The starting design was an antibody Fv that sat across a short loop and the neighboring helices of a bacterial transposase.

Target sequence: MSIRYSQDFKDSLVKLHQEGRSLKSLAEEFGPSKDSIAIWVKQATPVMIQGRSKTFKDVKQLDKRLAILEEENEILSRIA

Starting heavy chain (HC) and light chain (LC): VH: EVQLVESGGGLVQPGGSLRLSCAASGFTFSDYAMSWVRQAPGKGLEWVSVILEDDIINYADSVKGRFTISRHNSKNTLYLQMNSLRAEDTAVYYCARRDDHIDVWGQGTTVTVSS VL: DIVMTQSPSFLSASVGDRVTITCRASQGIRKYSLAWYQQKPGKAPKLLIYAADKLQSGVPSRFSGSGSGTEFTLTISSLQPEDFATYYCQQNYDFYRLTFGQGTKLEIK

In silico complex, binder last:
């Protein structure tokens, strides 16, 4: 069976979740995995992205790494 | 047979820190969102925080920036790190399992913030 | 936040009485986003009613819920001695920011 979900179906599950349904209960009732529904929730909601502790840590780490790489690149161009 | 057991409460001075733990048993811990709910003496219930799997977390405004919820799925344990504690944080703290609604509560652990 | 307001805040009644507790939401919410909890002194809350009108397993049939939109009720058809407790409504229409009503304390007359 091909598992292909329309955007309308995904949007409906995201709305049900936002309005009180757990990822677990939606997966049990409608079929997509909890992980799939979680991805669709993340894609639909900027507030959810800000609420993720991993996402905040990832952005902060990326900013720090970018600053380090920019400094290293400046040093390497002086040496070269 | 589903159980949630909180620990780590105690007496602490304002500005101090505590870490609460909640040991879960009798269910697949990683399948559930988890929450903390608190109740100040003589007052009603106040939701504090939720954590889905590690990807999604939210907090009540009154604790945001001071409290950190986390979980360790292989140890079946939920945590609440509480920093910069204030007198108004004095409460019984309940660990809560969340399906659509909170369907299982622990018995609570008492936090008292007092000089 | 969605503010949940219960009335009355305090209710005195006798064993055998029929009582009704009302919960009003500050905006319309779905029925499945409304729950009722019972809490006895010194104890954790217990889920009574979910989805506004569905009994949780193990809850006596004298408890019932109804309502939609902004107004919901919990009814106890014939009070028993063990029903004297505090009752809370709770919304999860914002899944990531629950709110509870202020509670209704039901005492024996």
């Amino acid at each position: 069976m091909s598992i292909r979900y329309s955007q309308d179906f995904k949007d409906s599950l995201v709305k049900l979740h936002q309005e009180g349904r757990s990822l677990k209960s939606l997966a049990e009732e409608f079929g997509p995995s909890k992980d799939s529904i979680a991805i669709w929730v993340k894609q639909a909601t900027p507030v959810m992205i800000q609420g993720r502790s991993k996402t905040f840590k990832d952005v902060k780490q990326l900013d720090k790494r970018l600053a380090i790489l920019e400094e290293e690149n400046e040093i390497l161009s002086r040496i070269a | 047979e589903v159980q949630l057991v909180e620990s780590g409460g105690g007496l602490v001075q304002p500005g101090g820190s505590l870490r609460l733990s909640c040991a879960a048993s009798g269910f697949t811990f990683s399948d559930y969102a988890m929450s903390w709910v608190r109740q100040a003496p003589g007052k009603g219930l106040e939701w504090v925080s939720v954590i889905l799997e590690d990807d999604i977390i939210n907090y009540a405004d009154s604790v945001k920036g001071r409290f950190t919820i986390s979980r360790h799925n292989s140890k079946n344990t939920l945590y609440l790190q509480m920093n910069s504690l204030r007198a108004e944080d004095t409460a019984v703290y309940y660990c809560a399992r969340r399906d659509d609604h909170i369907d299982v509560w622990g018995q609570g652990t008492t936090v008292t913030v007092s000089s | 936040d969605i503010v949940m307001t219960q009335s009355p805040s305090f209710l005195s009644a006798s064993v055998g009485d029929r009582v009704t507790i009302t919960c009003r939401a500050s905006q319309g919410i779905r029925k499945y986003s409304l729950a009722w909890y019972q809490q006895k002194p010194g104890k954790a809350p217990k889920l009574l009613i979910y989805a506004a009108d569905k009994l949780q397993s193990g809850v006596p049939s004298r408890f019932s819920g109804s309502g939609s939109g902004t107004e919901f009720t919990l009814t106890i058809s014939s009070l028993q001695p063990e029903d004297f407790a505090t009752y809370y409504c709770q919304q999860n229409y914002d899944f990531y920011r629950l709110t509870f009503g202020q509670g209704t304390k039901l005492e024996i007359k």

All structures and binding outcomes here were predicted by a model, not measured. Numbering runs sequentially along each chain, and residues without an HC or LC label belong to the target.

The loop G20, R21 and S22 lay at the center of the site. HC D100 formed a salt bridge with R21 and hydrogen bonds with S22 and S25, while HC D99 also bonded to S22. The LC gathered around H17, Q18, E19 and G20. Elsewhere, HC D31 paired with K34, HC Y32 lay against K24, and HC L52 and HC I56 met L23 and K42, respectively.

The first mutant carried three LC replacements: R to W at position 30, Y to H at position 32, and N to R at position 92. LC R30 had formed a salt bridge with E19, LC Y32 had hydrogen-bonded to it, and LC N92 had bonded to the G20 backbone. The mutant was inferior by the score, leaving the starting design as the incumbent. It could not be placed reliably on the target. Removing partners of E19 may have hurt, as may putting a long arginine beside G20.

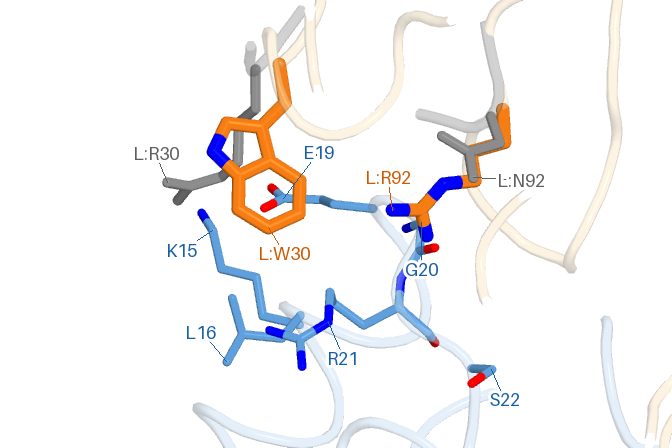
LC R to W at position 30 and N to R at position 92 are overlaid on the earlier pose near E19 and G20, with old side chains gray, new ones orange and target residues blue. In every panel, a dashed line is a polar contact in that particular model; some don't hold up in repeat predictions, and the text doesn't count them.

The second mutant combined HC D to Y at position 54, HC I to W at position 56, and LC R to K at position 30. HC D54 had lacked a steady partner, HC I56 had rested on K42, and LC R30 had paired with E19. This set was computed to be favorable and became the incumbent. In a shifted pose, HC Y54 hydrogen-bonded to H17 and lay against L23, A38, V41 and K42, while HC W56 reached T45. LC K30 only grazed E19, and some contacts disappeared, including that of HC L52 with L23. Covering a largely nonpolar patch with an aromatic ring plausibly helped, although no replacement was tested alone.

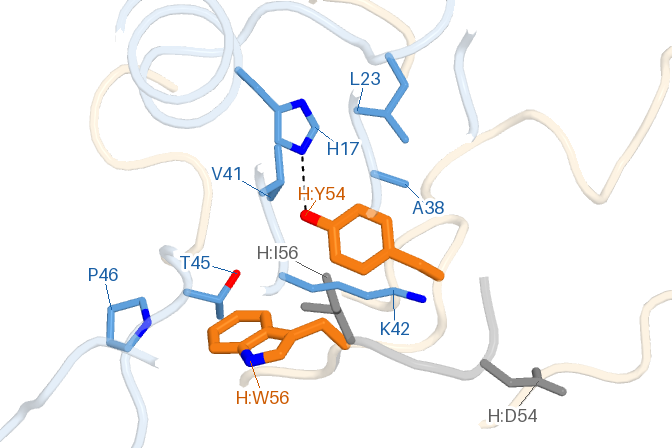
HC D to Y at position 54 and I to W at position 56 appear in the new pose with H17, L23, A38, V41, K42 and T45.

Next came LC N to T at position 92, where the asparagine now only brushed Q18, E19 and G20. The mutant was superior by the score and was carried forward. Threonine made little contact itself, but the pose moved so that HC E53 bonded to the L23 backbone and HC W56 met K42. The benefit was probably indirect, with the compact, branched side chain letting the HC settle differently.

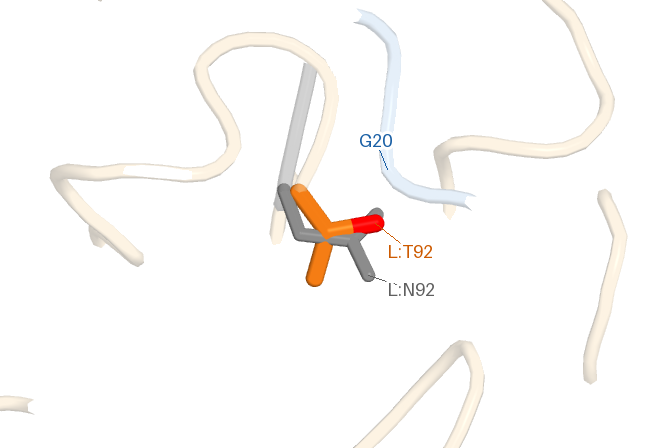
LC N to T at position 92 is shown in the new pose beside G20.

HC R to Y at position 98 replaced an arginine that had scarcely reached G20. It was computed to be unfavorable. The tyrosine lay against G20 and bonded to its backbone, and LC Y96 engaged H17 and G20. However, HC E53 lost its bond to L23, and HC W56 left K42 and T45. Gains near the loop apparently failed to repay losses on the helices.

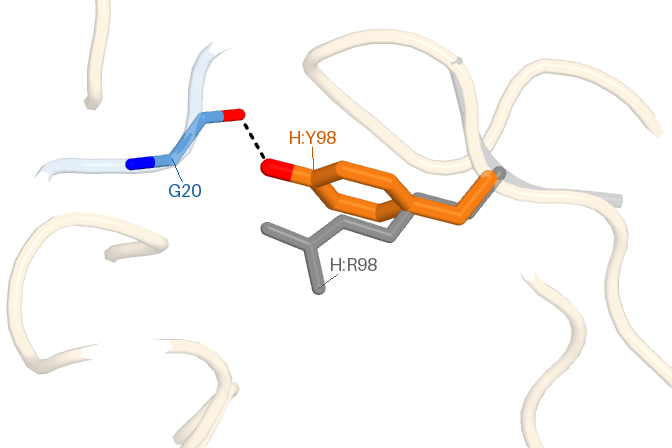
HC R to Y at position 98 is drawn with G20.

Another mutant paired HC Y to W at position 32 with LC T to S at position 92. The tyrosine had leaned on K24, and the threonine had skimmed E19 and G20. By the score it was far inferior to the incumbent, and no dependable pose emerged. The larger ring may have fitted poorly, or threonine's methyl group may have mattered to the seating of the Fv.

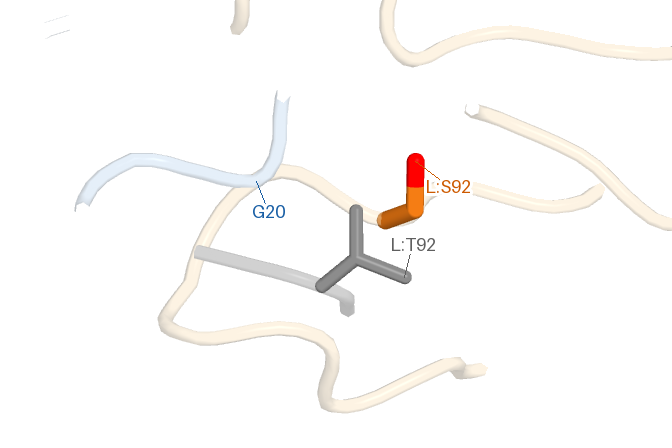
LC T to S at position 92 appears next to G20.

The sixth mutant introduced HC R to A at position 98, HC D to Y at position 99, and LC F to Y at position 95. HC R98 had grazed G20, HC D99 had bonded to S22, and LC F95 had covered H17 and Q18 while sharing a backbone hydrogen bond with Q18. The combination was computed to be strongly unfavorable. Its placement was uncertain, but exchanging a small hydrogen-bond acceptor for a bulky ring beside S22 was one plausible cost.

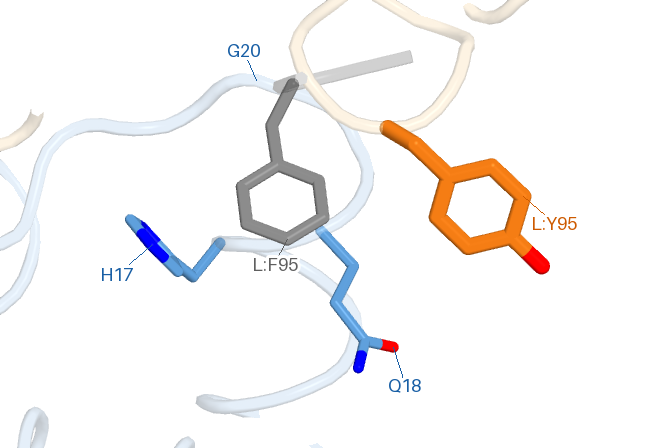
LC F to Y at position 95 is superimposed on the earlier pose near H17, Q18 and G20.

Two LC replacements followed, Y to R at position 93 and F to N at position 95. The first ring had rested on E19, the second on H17 and Q18. This mutant proved inferior by the score. The pose shifted, leaving LC R93 and LC N95 with only glancing contacts, and although LC Y96 gained bonds to H17, HC Y54 and HC W56 both lost K42. Arginine formed no salt bridge with E19, suggesting that aromatic packing served this edge better than the polar pair did.

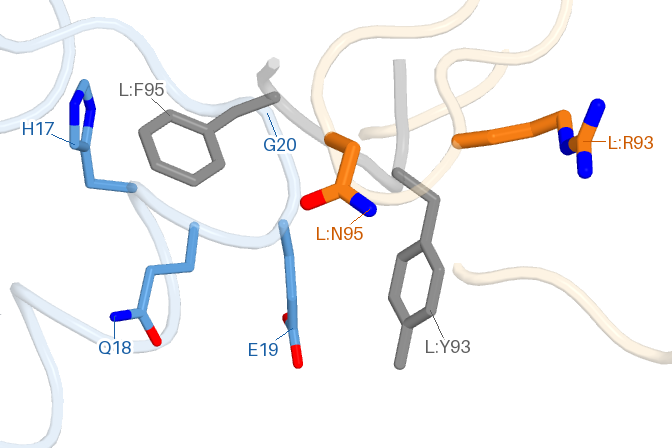
LC Y to R at position 93 and F to N at position 95 are shown with H17, Q18, E19 and G20.

The eighth mutant changed HC Y to P at position 54 and HC D to N at position 100. The tyrosine had covered the patch around L23 and V41, while the aspartate had held R21, S22 and S25. The result was far inferior by the score, with no trustworthy pose. Proline lacks tyrosine's reach and constrains the backbone, and neutral asparagine cannot form a salt bridge, so either could have been responsible.

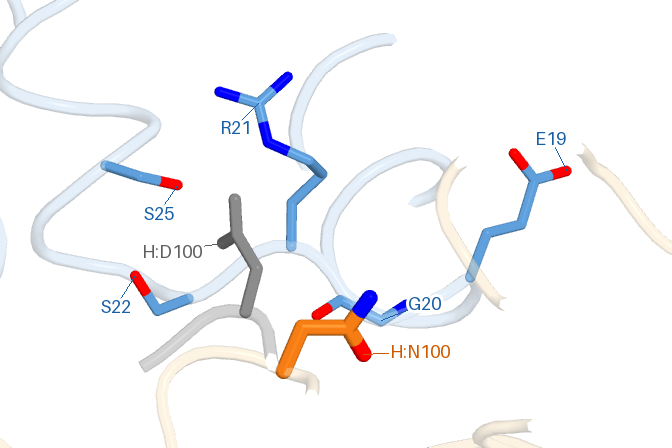
HC D to N at position 100 is laid over the earlier pose beside R21, S22 and S25.

HC D to S at position 55 was then combined with LC Y to T at position 93 and LC Y to M at position 96. Of the old residues, only LC Y93 had a steady contact in the incumbent, against E19. The mutant was computed to be highly unfavorable. LC M96 reached H17 and G20, but LC T93 merely brushed Q18 and E19, and the altered pose cost HC contacts with L23, K24 and K42. Once more, new contact at LC position 96 accompanied losses on the HC side, perhaps because the Fv had tilted.

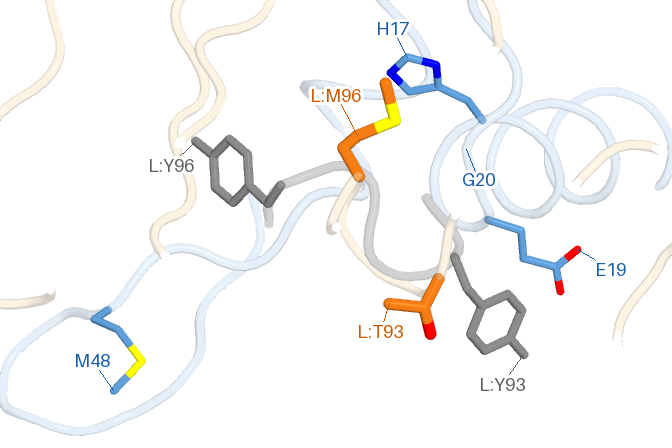
LC Y to T at position 93 and Y to M at position 96 appear with H17, E19, G20 and M48.

The tenth mutant contained HC E to I at position 53, LC K to S at position 30, and LC Y to F at position 93. HC E53 had bonded to the L23 backbone, LC K30 had by now formed a salt bridge with E19, and LC Y93 had lain against that same glutamate. It was inferior by a wide margin in the score. The model found no convincing arrangement, though losing polar partners for both L23 and E19 offered a reasonable explanation.

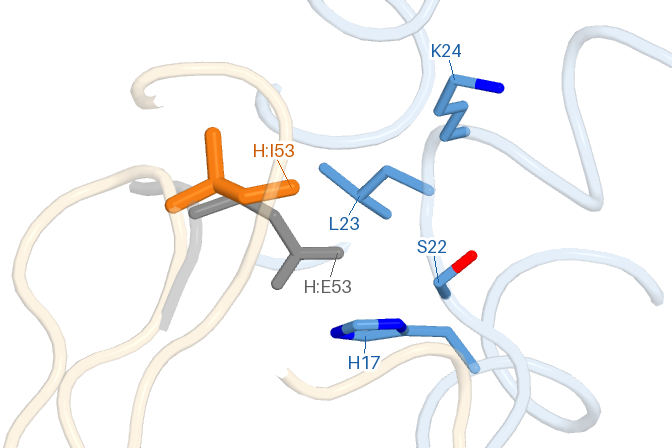
HC E to I at position 53 is overlaid on the earlier pose near H17, S22, L23 and K24.

HC I to D at position 57 and LC Y to L at position 96 altered two residues with no persistent target contact. The pair was computed to be favorable, and this mutant became the incumbent. Neither new side chain settled against the target, although HC W56 gained packing with V41. A subtle adjustment of that HC loop was possible, but direct contacts did not explain the improvement.

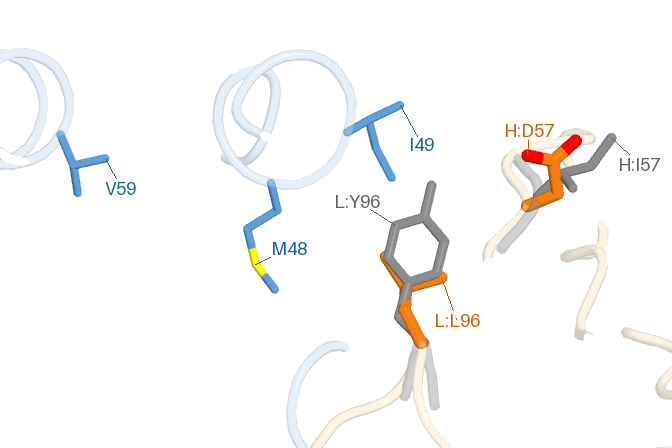
HC I to D at position 57 and LC Y to L at position 96 are drawn with M48, I49 and V59.

The twelfth mutant joined HC Y to F at position 54 with LC Y to S at position 32 and LC F to Y at position 95. HC Y54 had hydrogen-bonded to H17, LC Y32 now lay against R21 and bonded to it, and LC F95 had covered H17 and Q18. By the score it was greatly inferior, and its pose remained unresolved. Phenylalanine lacks the hydroxyl that probably engaged H17, but the LC replacements could equally have caused the decline.

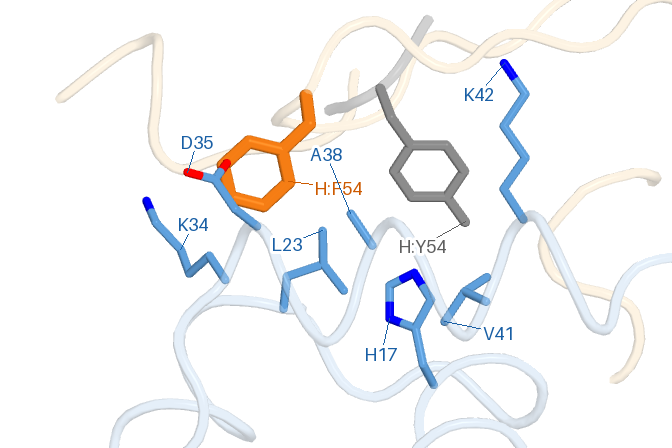
HC Y to F at position 54 is shown among H17, L23, A38, V41 and K42.

Aliphatic side chains entered through HC Y to L at position 54, HC R to I at position 98, and LC Y to L at position 32. In the incumbent, the old residues had hydrogen-bonded to H17, the G20 backbone and R21, respectively. The set was computed to be very unfavorable and yielded no reliable placement. None of the new side chains could form hydrogen bonds, which suggested that hydrophobicity alone was insufficient across these positions.

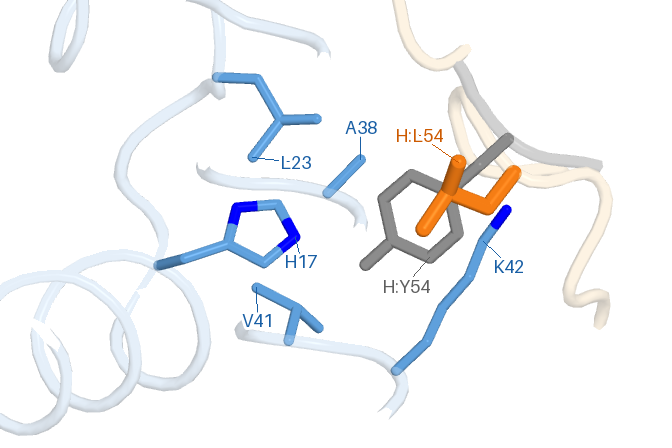
HC Y to L at position 54 is superimposed on the earlier pose with H17, L23, A38, V41 and K42.

The next mutant had HC D to T at position 99, LC Y to R at position 93, and LC R to Y at position 97. HC D99 had bonded to S22 and LC Y93 had rested on E19, whereas LC R97 had no regular partner. It was inferior by the score. HC T99 and LC R93 only skimmed the target, LC Y97 found no lasting contact, and a change of pose removed HC bonds to the L23 and G20 backbones. A looser hold around the central loop was a likely cause.

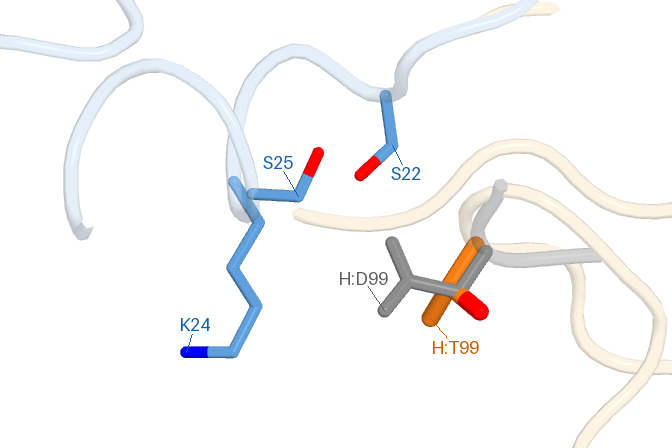
HC D to T at position 99 appears beside S22, K24 and S25.

HC Y to E at position 54 was tested alone, replacing the ring that touched H17, L23, A38, V41 and K42. This was computed to be strongly unfavorable, and the mutant could not be positioned with confidence. Glutamate might have been expected to pair with K42, but a charged group was probably a poor substitute for a ring over the nonpolar residues nearby.

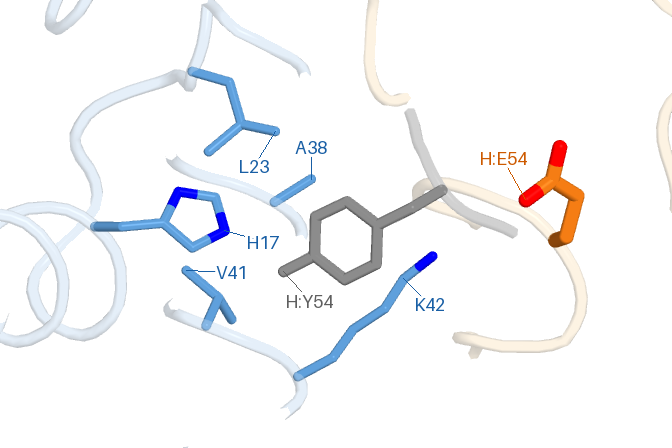
HC Y to E at position 54 is laid over the earlier pose near H17, L23, A38, V41 and K42.

HC Y to N at position 54 put a neutral amide in place of the same ring and its bond to H17. The mutant was far inferior by the score, again without a credible pose. Since asparagine is uncharged and can hydrogen-bond, the two single replacements together pointed to lost aromatic bulk more than to charge.

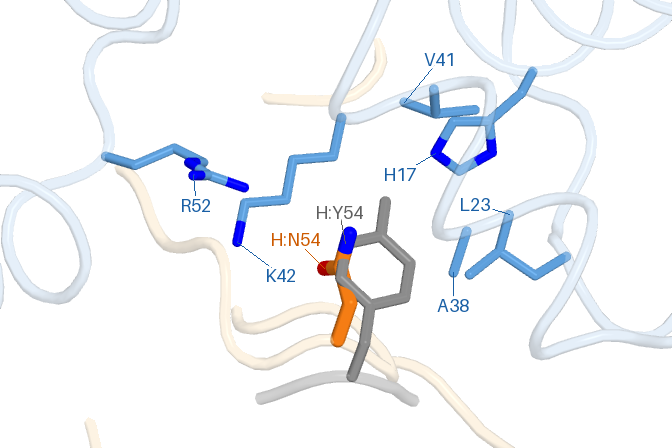
HC Y to N at position 54 is drawn with H17, L23, A38, V41, K42 and R52.

A further mutant combined HC R to Q at position 98, HC D to Y at position 100, and LC F to Q at position 95. HC R98 had bonded to G20, HC D100 had engaged R21, S22 and S25, and LC F95 had lain over H17 and Q18. These replacements were computed to be highly unfavorable, and the geometry was too uncertain to read. Losing the carboxylate at the central loop seemed a likely contributor, though its effect was not isolated.

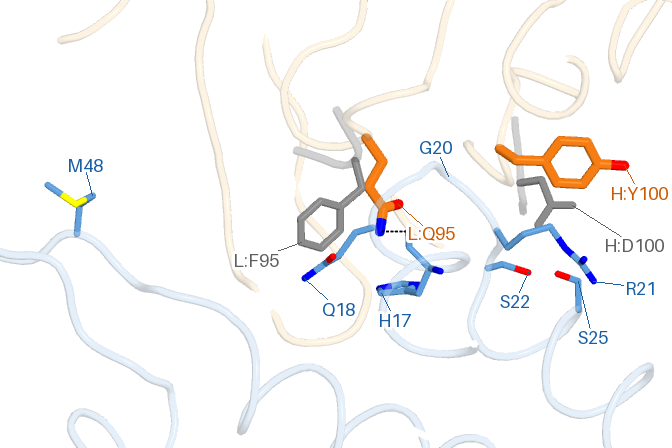
LC F to Q at position 95 and HC D to Y at position 100 appear with H17, Q18, R21, S22 and S25.

HC D to Y at position 31 and HC Y to W at position 32 changed the residues that had formed a salt bridge with K34 and leaned on K24. This mutant was far inferior to the incumbent by the score. HC W32 still met K24, but HC Y31 hardly reached K34, and the pose moved, breaking HC bonds to the L23 and G20 backbones. Extra aromatic surface apparently could not make up for the lost charge pair and altered seating.

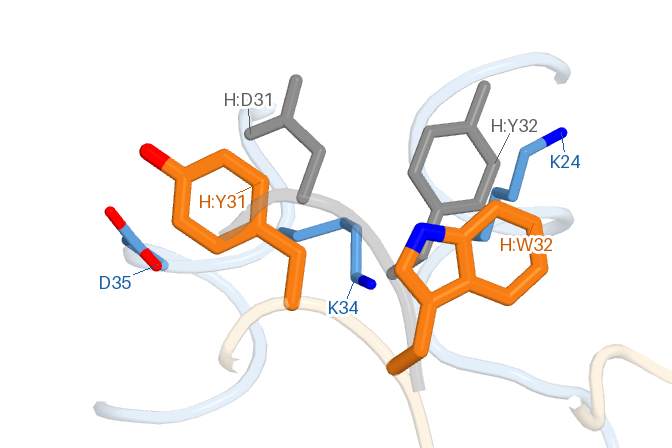
HC D to Y at position 31 and Y to W at position 32 are shown with K24, K34 and D35.

The best design overall was therefore the eleventh mutant, which had accumulated HC Y54, HC W56, HC D57, LC K30, LC T92 and LC L96. It was far superior to the start by the score, although confidence in its predicted interface was only moderate.

Its sequence: VH: EVQLVESGGGLVQPGGSLRLSCAASGFTFSDYAMSWVRQAPGKGLEWVSVILEYDWDNYADSVKGRFTISRHNSKNTLYLQMNSLRAEDTAVYYCARRDDHIDVWGQGTTVTVSS VL: DIVMTQSPSFLSASVGDRVTITCRASQGIKKYSLAWYQQKPGKAPKLLIYAADKLQSGVPSRFSGSGSGTEFTLTISSLQPEDFATYYCQQTYDFLRLTFGQGTKLEIK

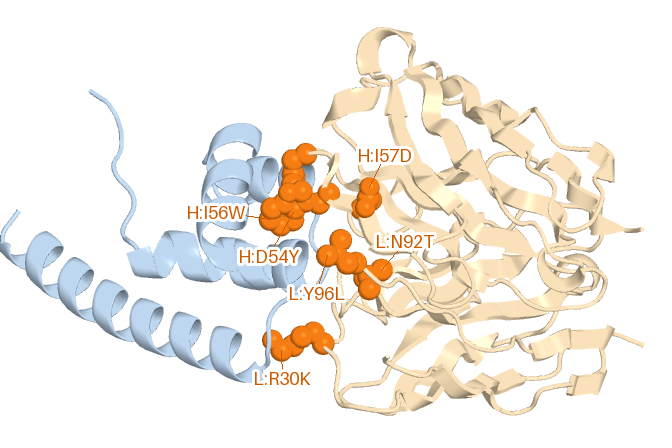
The whole final complex shows the target in pale blue and the binder in pale orange, with side chains that differ from the start as orange spheres.

Against this target, the predictions favored aromatic cover on the helices and polar partners for the central loop. The clearest case was tyrosine at HC position 54, lying across L23, A38, V41 and K42 while bonding to H17, with HC W56 extending the packing to T45. At the loop, the preferred design kept HC D99 and HC D100 for R21, S22 and S25, HC R98 for the G20 backbone, and LC Y32 for R21. Threonine was favored over asparagine at LC position 92. Around the rim, evidence from combined replacements supported HC D31 opposite K34, HC Y32 on K24, HC E53 at the L23 backbone, a positive side chain at LC position 30 for E19, and rings at LC positions 93 and 95.

The predictions argued against trading HC Y54 for a smaller polar residue, against sets that removed the acidic contacts or those LC rings, and against gaining contact near H17 and G20 at the expense of HC packing on the helices.